Our target is a phospholipid/glycerol acyltransferase domain-containing protein from Gammaproteobacteria.

Here is its sequence: MTPVHLRANRSAFAMWFGRSVLRVFGWHIEGEIPNHERILIIGAPHTSNWDFVYAMAAILAINIKLRWLGKHTIFMPGVRWFMEWLGGIPVNRGQPESIVDNVARLVAKDKGLVIGLAPEGTRKKVKTWKTGFLRIAEAIDCKIFLIGLDFPGKRIVLDQMFEPTGDHDADIAALQAFYGRYEGKYPDQF

And here is the starting minibinder: GRIVIVFPVLLILVFLYYFAPGGVRKKIKKLMKKFMKYFDKLDKEEYEEDDDSSPFYNFLDDDL

The predicted pose of the binder on its target:
């Protein structure tokens, strides 16, 4: 069960639907959301847009009060309301300095709000993850919780907490090494 | 990309599969499988595009 202070206000039907989407595709959730005051969630590996399908279904299934950072281009008329209902926050690359402030403002309004992001932000292989999520976690004074997506096992794994050391390069290296335990849909892209 | 449109349609088909009368459920399952294949095809094809096919925001060092 998602801790009470981290729960969204979505209906029992929405939770059932999230579970049903996962069931149709043969996916399941392992582990539990930790009972910490404030967390930032990251998910990896991200090599497929199927990751988005399963992530959205999981958000509904566990009824977590999670806002995720999305490219502003996906918030098109006709789908914008739905993406925002799923927790999407449109972020425009042309306004990079407002991301940390925007997230901090949202968290200040709602202490139980969980921020979620994919540190890769792209399905293509990157040599080294960027440090943006670490800076966000520092700015909002929250702990980081690691979620793994494992395609061979069809699992969304609510795995463990991560304590940043303050050395961003070392932290990124440690996180990328940790995620070697999980395999995305296109492993050569991780 | 087109993933943004196909995603809600796929979810609607899952919904309809669970709530449709038995007479149409077989057709909905067939359509749902067709859309799953299309989604998978788009997912593979969009790797060749130099664009932001992922719905998630991509951080750059100079963004922060």
């Amino acid at each position: 069960m998602t801790p009470v202070h981290l729960r969204a206000n979505r209906s029992a039907f929405a939770m059932w639907f999230g579970r049903s989407v996962l069931r149709v595709f043969g996916w399941h959730i392992e582990g539990e959301i930790p009972n910490h005051e404030r967390i930032l969630i990251i998910g990896a590996p991200h090599t497929s847009n199927w990751d988005f399908v399963y992530a959205m279904a999981a958000i509904l299934a566990i009824n977590i009060k999670l806002r995720w950072l999305g490219k502003h281009t996906i918030f098109m008329p006709g789908v914008r309301w739905f993406m925002e209902w799923l927790g999407g926050i449109p972020v425009n690359r042309g306004q990079p300095e407002s991301i940390v402030d925007n997230v901090a403002r949202l968290v200040a309004k709602d202490k139980g709000l969980v921020i979620g992001l994919a540190p890769e932000g792209t399905r293509k292989k990157v040599k080294t993850w960027k440090t943006g999520f670490l800076r966000i976690a520092e700015a909002i004074d929250c702990k980081i919780f690691l979620i793994g997506l494992d395609f061979p096992g069809k699992r969304i794994v609510l795995d463990q907490m991560f304590e940043p050391t303050g050395d961003h390069d070392a932290d990124i290296a440690a996180l990328q090494a940790f995620y070697g335990r999980y395999e995305g849909k296109y492993p050569d892209q991780f | 990309g087109r993933i943004v449109i196909v995603f809600p349609v796929l979810l609607i088909l899952v919904f309809l599969y669970y709530f449709a009368p038995g007479g149409v459920r077989k057709k909905i399952k067939k359509l749902m499988k067709k859309f799953m294949k299309y989604f998978d095809k788009l997912d593979k094809e969009e790797y060749e595009e130099d664009d932001d096919s992922s719905p998630f925001y991509n951080f750059l060092d100079d963004d922060l």

Every structure and every effect on binding here is predicted by computation, and none is measured.

We begin with D40A+E49D, which comes out behind the starting design in the prediction. In the binder's second helix, D40 hydrogen bonds to target W50 and forms a salt bridge with target K185, and alanine can do neither. Loop position 49 keeps its backbone hydrogen bond to target K124, so the missing carboxylate at 40 is the likelier cause. The start remains the parent sequence, the design we build on.

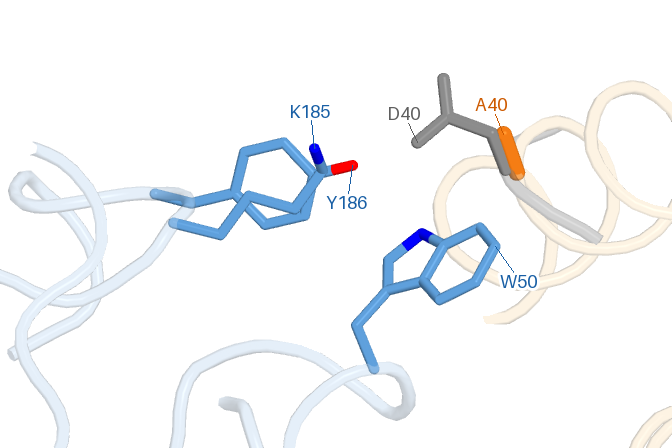
Binder substitution D40A is shown with the old side chain in gray, the new one in orange, and target W50, K185 and Y186 in blue. Each close-up shows one of several predicted models, with close polar atoms joined by dashes; some don't hold up in repeat predictions, and the text doesn't count them.

The mutant D51P+L64F gives a predicted gain. In the binder's long loop, D51 has no lasting partner, whereas proline rests against target K124 and makes a backbone hydrogen bond to T122. At the binder's end, phenylalanine stays on target G132 and R135 and trades I99 for V100. A stiffer loop or a broader hydrophobic side chain could be responsible. Both substitutions enter the parent sequence.

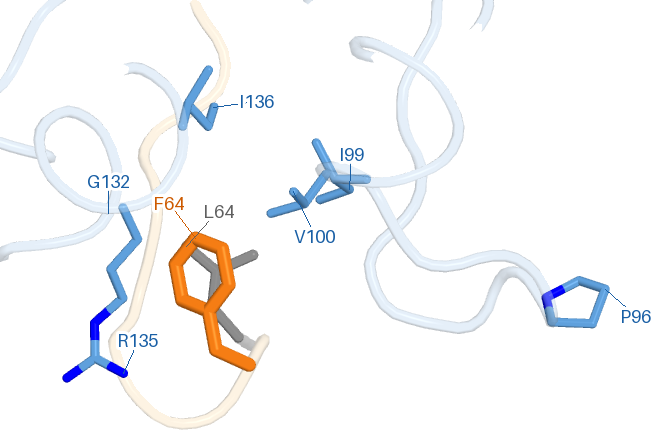
Here is L64F among target I99, V100, G132 and R135.

With S54G+D61K, the prediction is essentially unchanged. In the loop, glycine exchanges serine's hydrogen bond to target H46 for a backbone bond to K71. Lysine loses aspartate's bond to target T131 and brings positive charge near R93, but binder D63 picks up T131, which may compensate. We keep neither substitution.

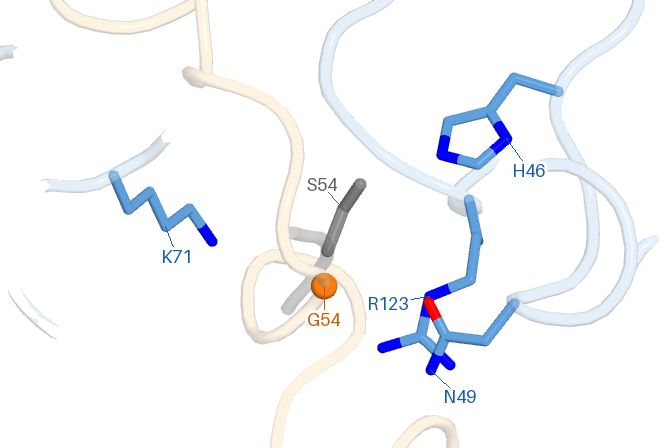
S54G appears with target H46, N49, K71 and R123.

R2F+F35W is predicted to be helpful. Near the binder's amino terminus, an arginine without a regular partner becomes a phenylalanine lying against target N49, W50 and V53. Position 35, in the second helix, makes no sustained contact before or after. Covering that largely hydrophobic patch seems the simpler explanation, although the two effects cannot be separated. This mutant becomes the parent sequence.

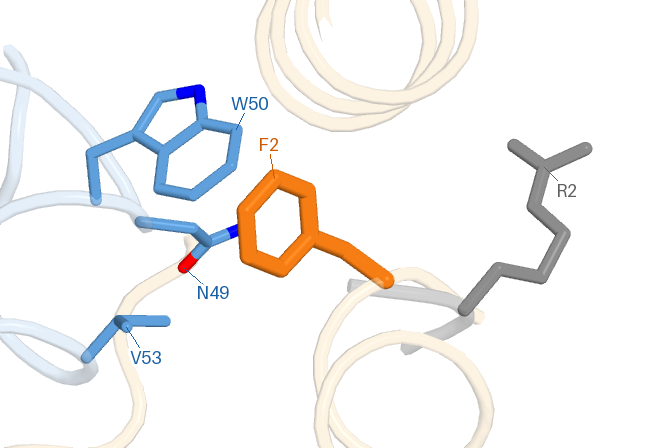
R2F is seen beside target N49, W50 and V53, with the old binder overlaid on the new pose.

Now take V4P+Y18L+Y57I, which comes out ahead in the prediction. In the first helix, position 4 moves from target V79 to I74 and M76, while leucine at 18 gives up a hydrogen bond to target S20 and adds contact with F17. In the loop, isoleucine preserves the backbone pairing with target L69 and touches K71 instead of I99. Compact nonpolar side chains may fit these surfaces better. All three go forward, with the credit undivided.

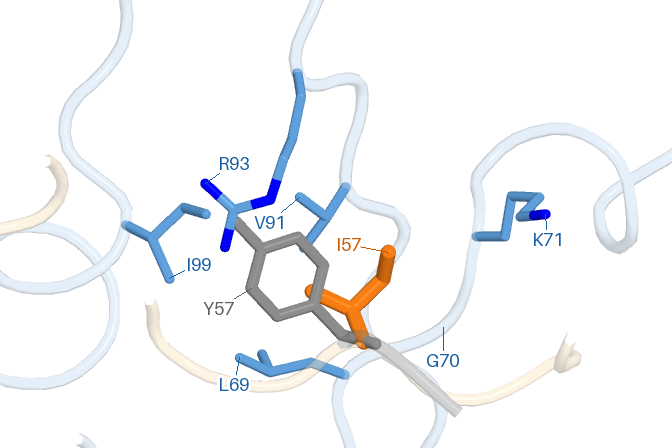
Around Y57I we see target L69, G70, K71, V91 and I99.

For D43Y+F56Y+F59Y, we get a large predicted loss. The binder's loop residue F59 sits in a hydrophobic pocket formed by target L69, I99, V100, V103, L117, G132 and I136. Tyrosine hardly engages it, perhaps because a hydroxyl is costly to bury. Binder Y56 loses target M56 and W68, and Y43, in the second helix, finds new contacts but sacrifices the salt bridge to target R123. Any of these could contribute, and the parent sequence stays.

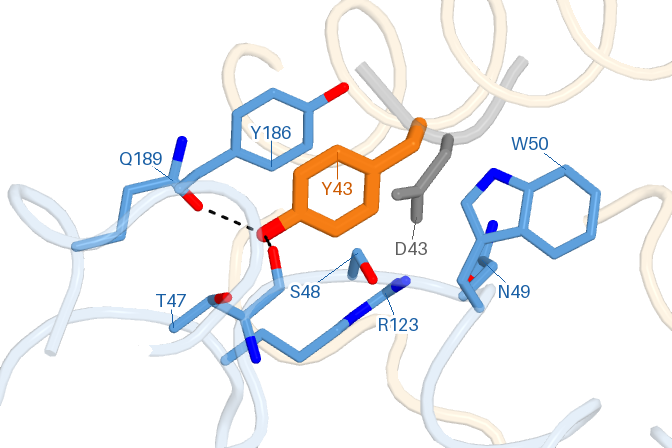
This view shows D43Y with target T47, S48, N49, R123, Y186 and Q189.

L10F+P55V is predicted to be very harmful. Position 10, in the first helix, shifts from target W50 to F25, and neighboring binder residues L11 and V14 lose target V21 and F25, respectively. In the loop, valine reproduces proline's contacts. Crowding or a looser loop might matter, but the contacts do not explain so large an effect. We discard the pair.

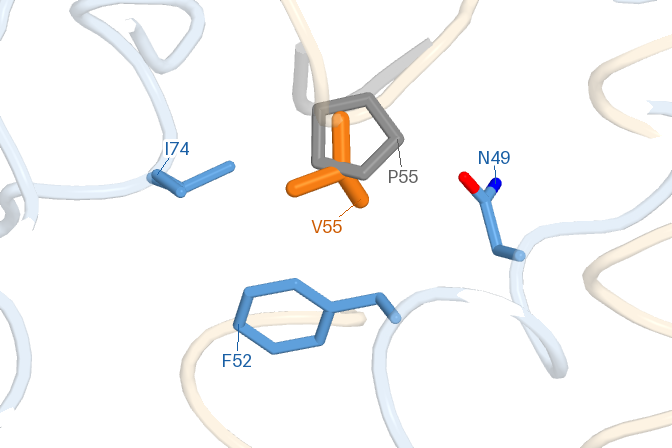
P55V is drawn next to target N49, F52 and I74.

The mutant F19A+K44H+S53M falls behind in the prediction. Alanine removes the first helix's ring contact with target F13 and W16 at position 19, and histidine in the second helix only grazes target Y186, where lysine packed. In the loop, methionine loses serine's hydrogen bonds to target R123. Each substitution gives something up, so the cost may be shared, and none is kept.

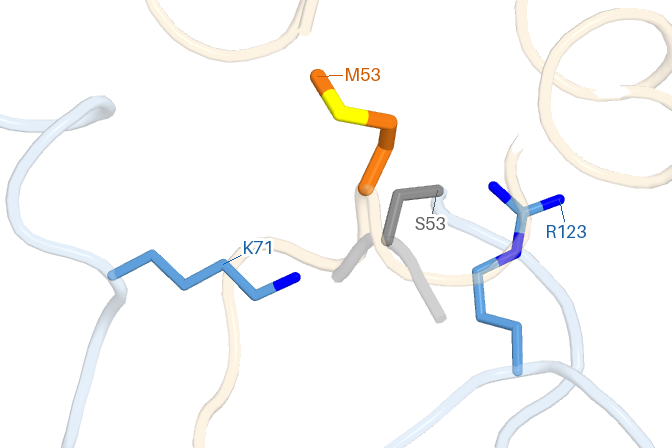
Target K71 and R123 accompany S53M in this view.

P8F+P51S brings a predicted loss. Proline at 8, in the first helix, merely brushes target V79, while phenylalanine reaches V79, W81 and F82. However, serine at 51 loses proline's packing and backbone hydrogen bonds around target T122 and K124. Releasing the loop may outweigh the added hydrophobic contact. The parent sequence is unchanged.

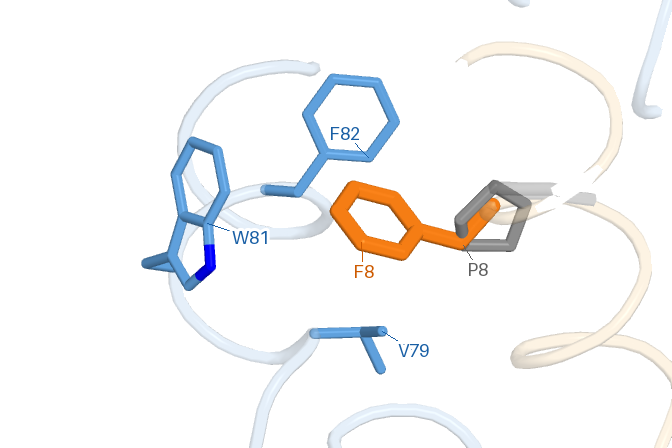
Here P8F is shown with target V79, W81 and F82.

P51Y+D61W is predicted to be harmful. Tyrosine also lets go of target T122 and K124. Further along the loop, tryptophan replaces the salt bridge that D61 now makes to target R135 with glancing contacts at R93 and K130. These large rings apparently find nowhere to settle, and we leave both behind.

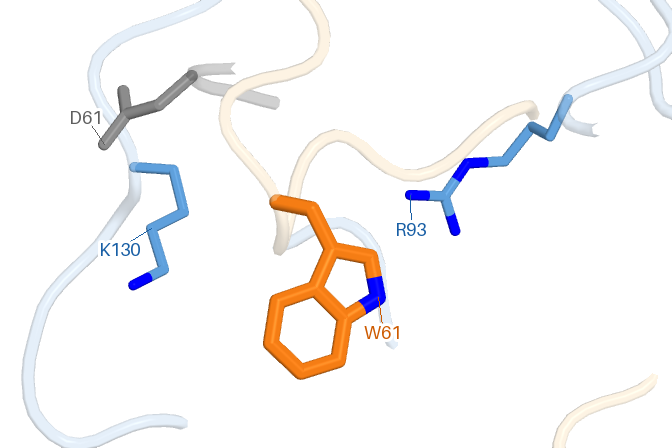
D61W appears near target R93 and K130, with the old binder superimposed on the new pose.

Three loop substitutions, P55A+F56L+F59R, together come out behind in the prediction. Alanine retains proline's contacts, but leucine loses target H46 and M56. Arginine leaves the hydrophobic pocket for target R93, G121 and K130, as we might expect of a charged side chain. Lost aromatic packing is a plausible cause, and we stay with the parent sequence.

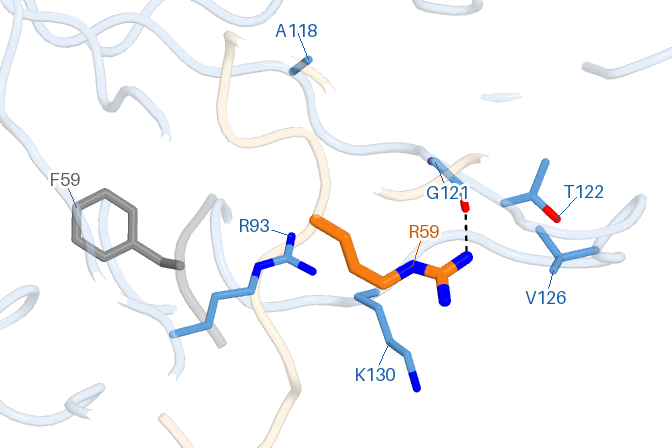
With the old binder laid over the new pose, F59R is shown beside target R93, G121 and K130.

M32L+M36F, in the second helix, is predicted to be harmless but offers no advantage. Leucine at 32 touches target V24 more lightly, and phenylalanine at 36 covers target F25 and W50 as methionine does. This surface seems to accept more than one hydrophobic shape. The pair is not carried forward.

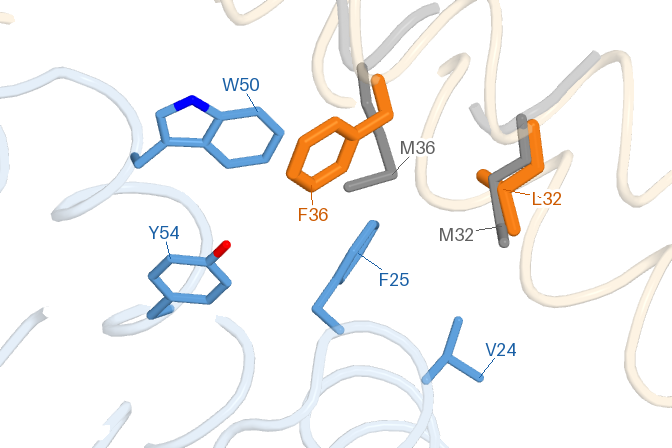
M32L+M36F is drawn with target V24, F25, W50 and Y54.

F7Y+F59T lands far behind in the prediction. In the first helix, tyrosine keeps target F52, V53 and M83 but loses M56, F82 and L86, suggesting that its hydroxyl suits this oily patch poorly. Threonine at 59 loses the pocket contacts, probably being too small and polar. With both hydrophobic sites disturbed, we cannot apportion the blame, and we keep neither change.

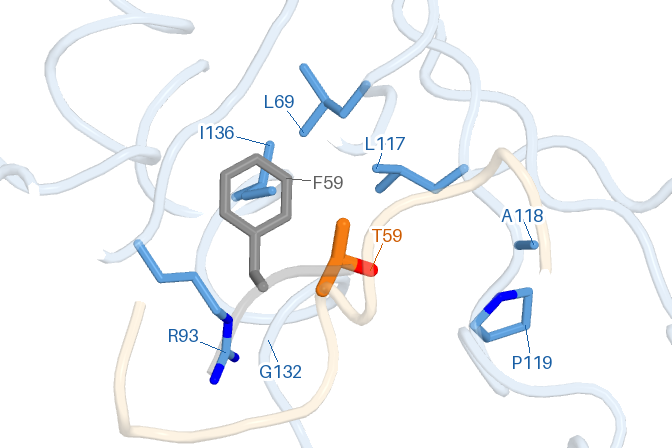
We see F59T with target L69, L117, A118, P119 and I136.

From Y47W+F59Y comes a predicted loss. In the second helix, tryptophan stays on target R123 but exchanges K124 and Q189 for Y186. Tyrosine at 59 again lies outside the pocket, this time against target R93, E120, G121 and K130. That repetition points toward position 59, although it is never changed alone. The parent sequence stands.

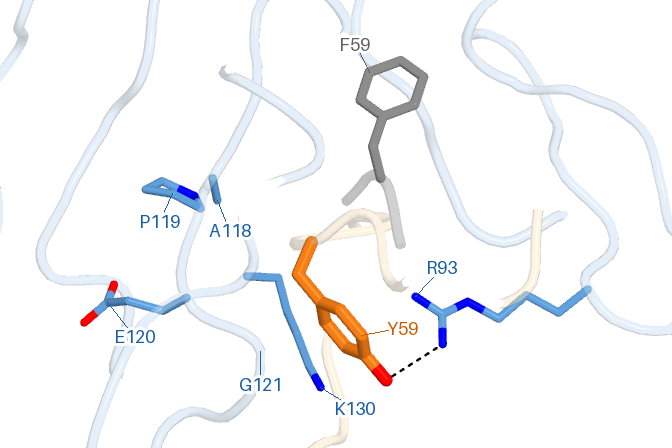
F59Y is shown among target R93, E120, G121 and K130, with the old binder overlaid on the new pose.

L11I+I57F produces a large predicted loss. In the first helix, isoleucine keeps target F17 but loses V21 and F82, so the position of the side chain's branch may matter. Phenylalanine at 57 preserves the backbone pairing with target L69 but trades K71 for R93 and I99, much like the original tyrosine. Either substitution could be responsible, and both are dropped.

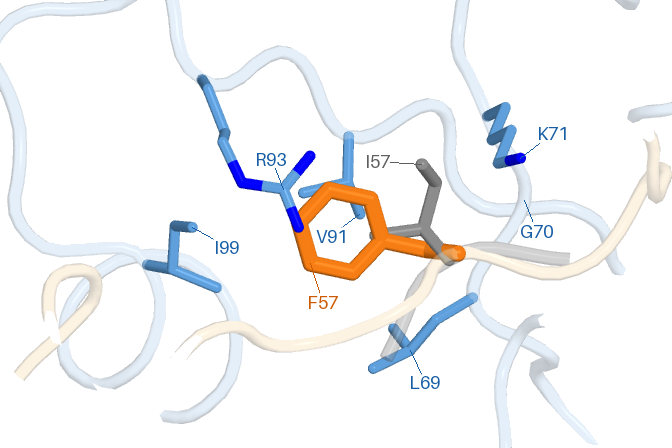
I57F appears with target L69, K71, V91, R93 and I99.

The best design overall therefore carries R2F+V4P+Y18L+F35W+D51P+Y57I+L64F. It comes out far ahead of the start in the prediction, with a confidently modelled interface.

Its sequence is: GFIPIVFPVLLILVFLYLFAPGGVRKKIKKLMKKWMKYFDKLDKEEYEEDPDSSPFINFLDDDF

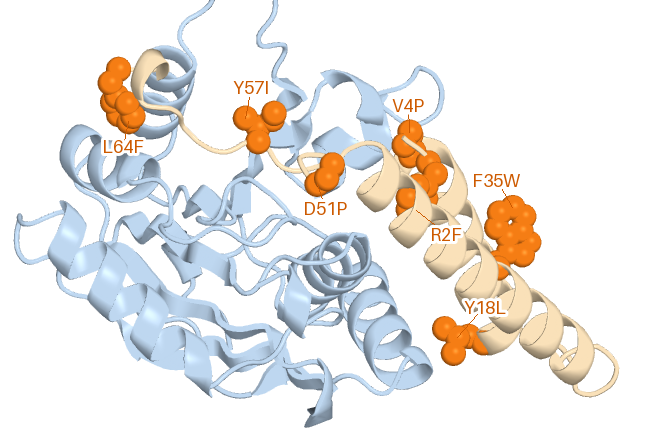
The whole final complex shows the target in pale blue and the binder in pale orange, with side chains that differ from the start as orange spheres.

So what does this target want? Because substitutions always come in groups, preferences at single positions are inferences. The predictions favor a hydrophobic first helix, with binder F7 against target F52, M56 and F82, L11 against target F17 and V21, and F19 against target F13 and W16. In the second helix, they favor carboxylates at 40 and 43, facing target K185 and R123, and tolerate a hydrophobic exchange at 32 and 36.

In the binder's loop, they favor proline at 51 beside target K124, serine at 53 bonding to target R123, and backbone pairing from P55 and a compact I57 to target K71 and L69. Phenylalanine is preferred at 56 and especially at 59, where it fills the pocket around target L117 and I136. The predictions argue against putting hydroxyls or charges on binder F7, F56 or F59, stripping away salt bridges, and adding bulk at the expense of the loop's hydrogen bonds.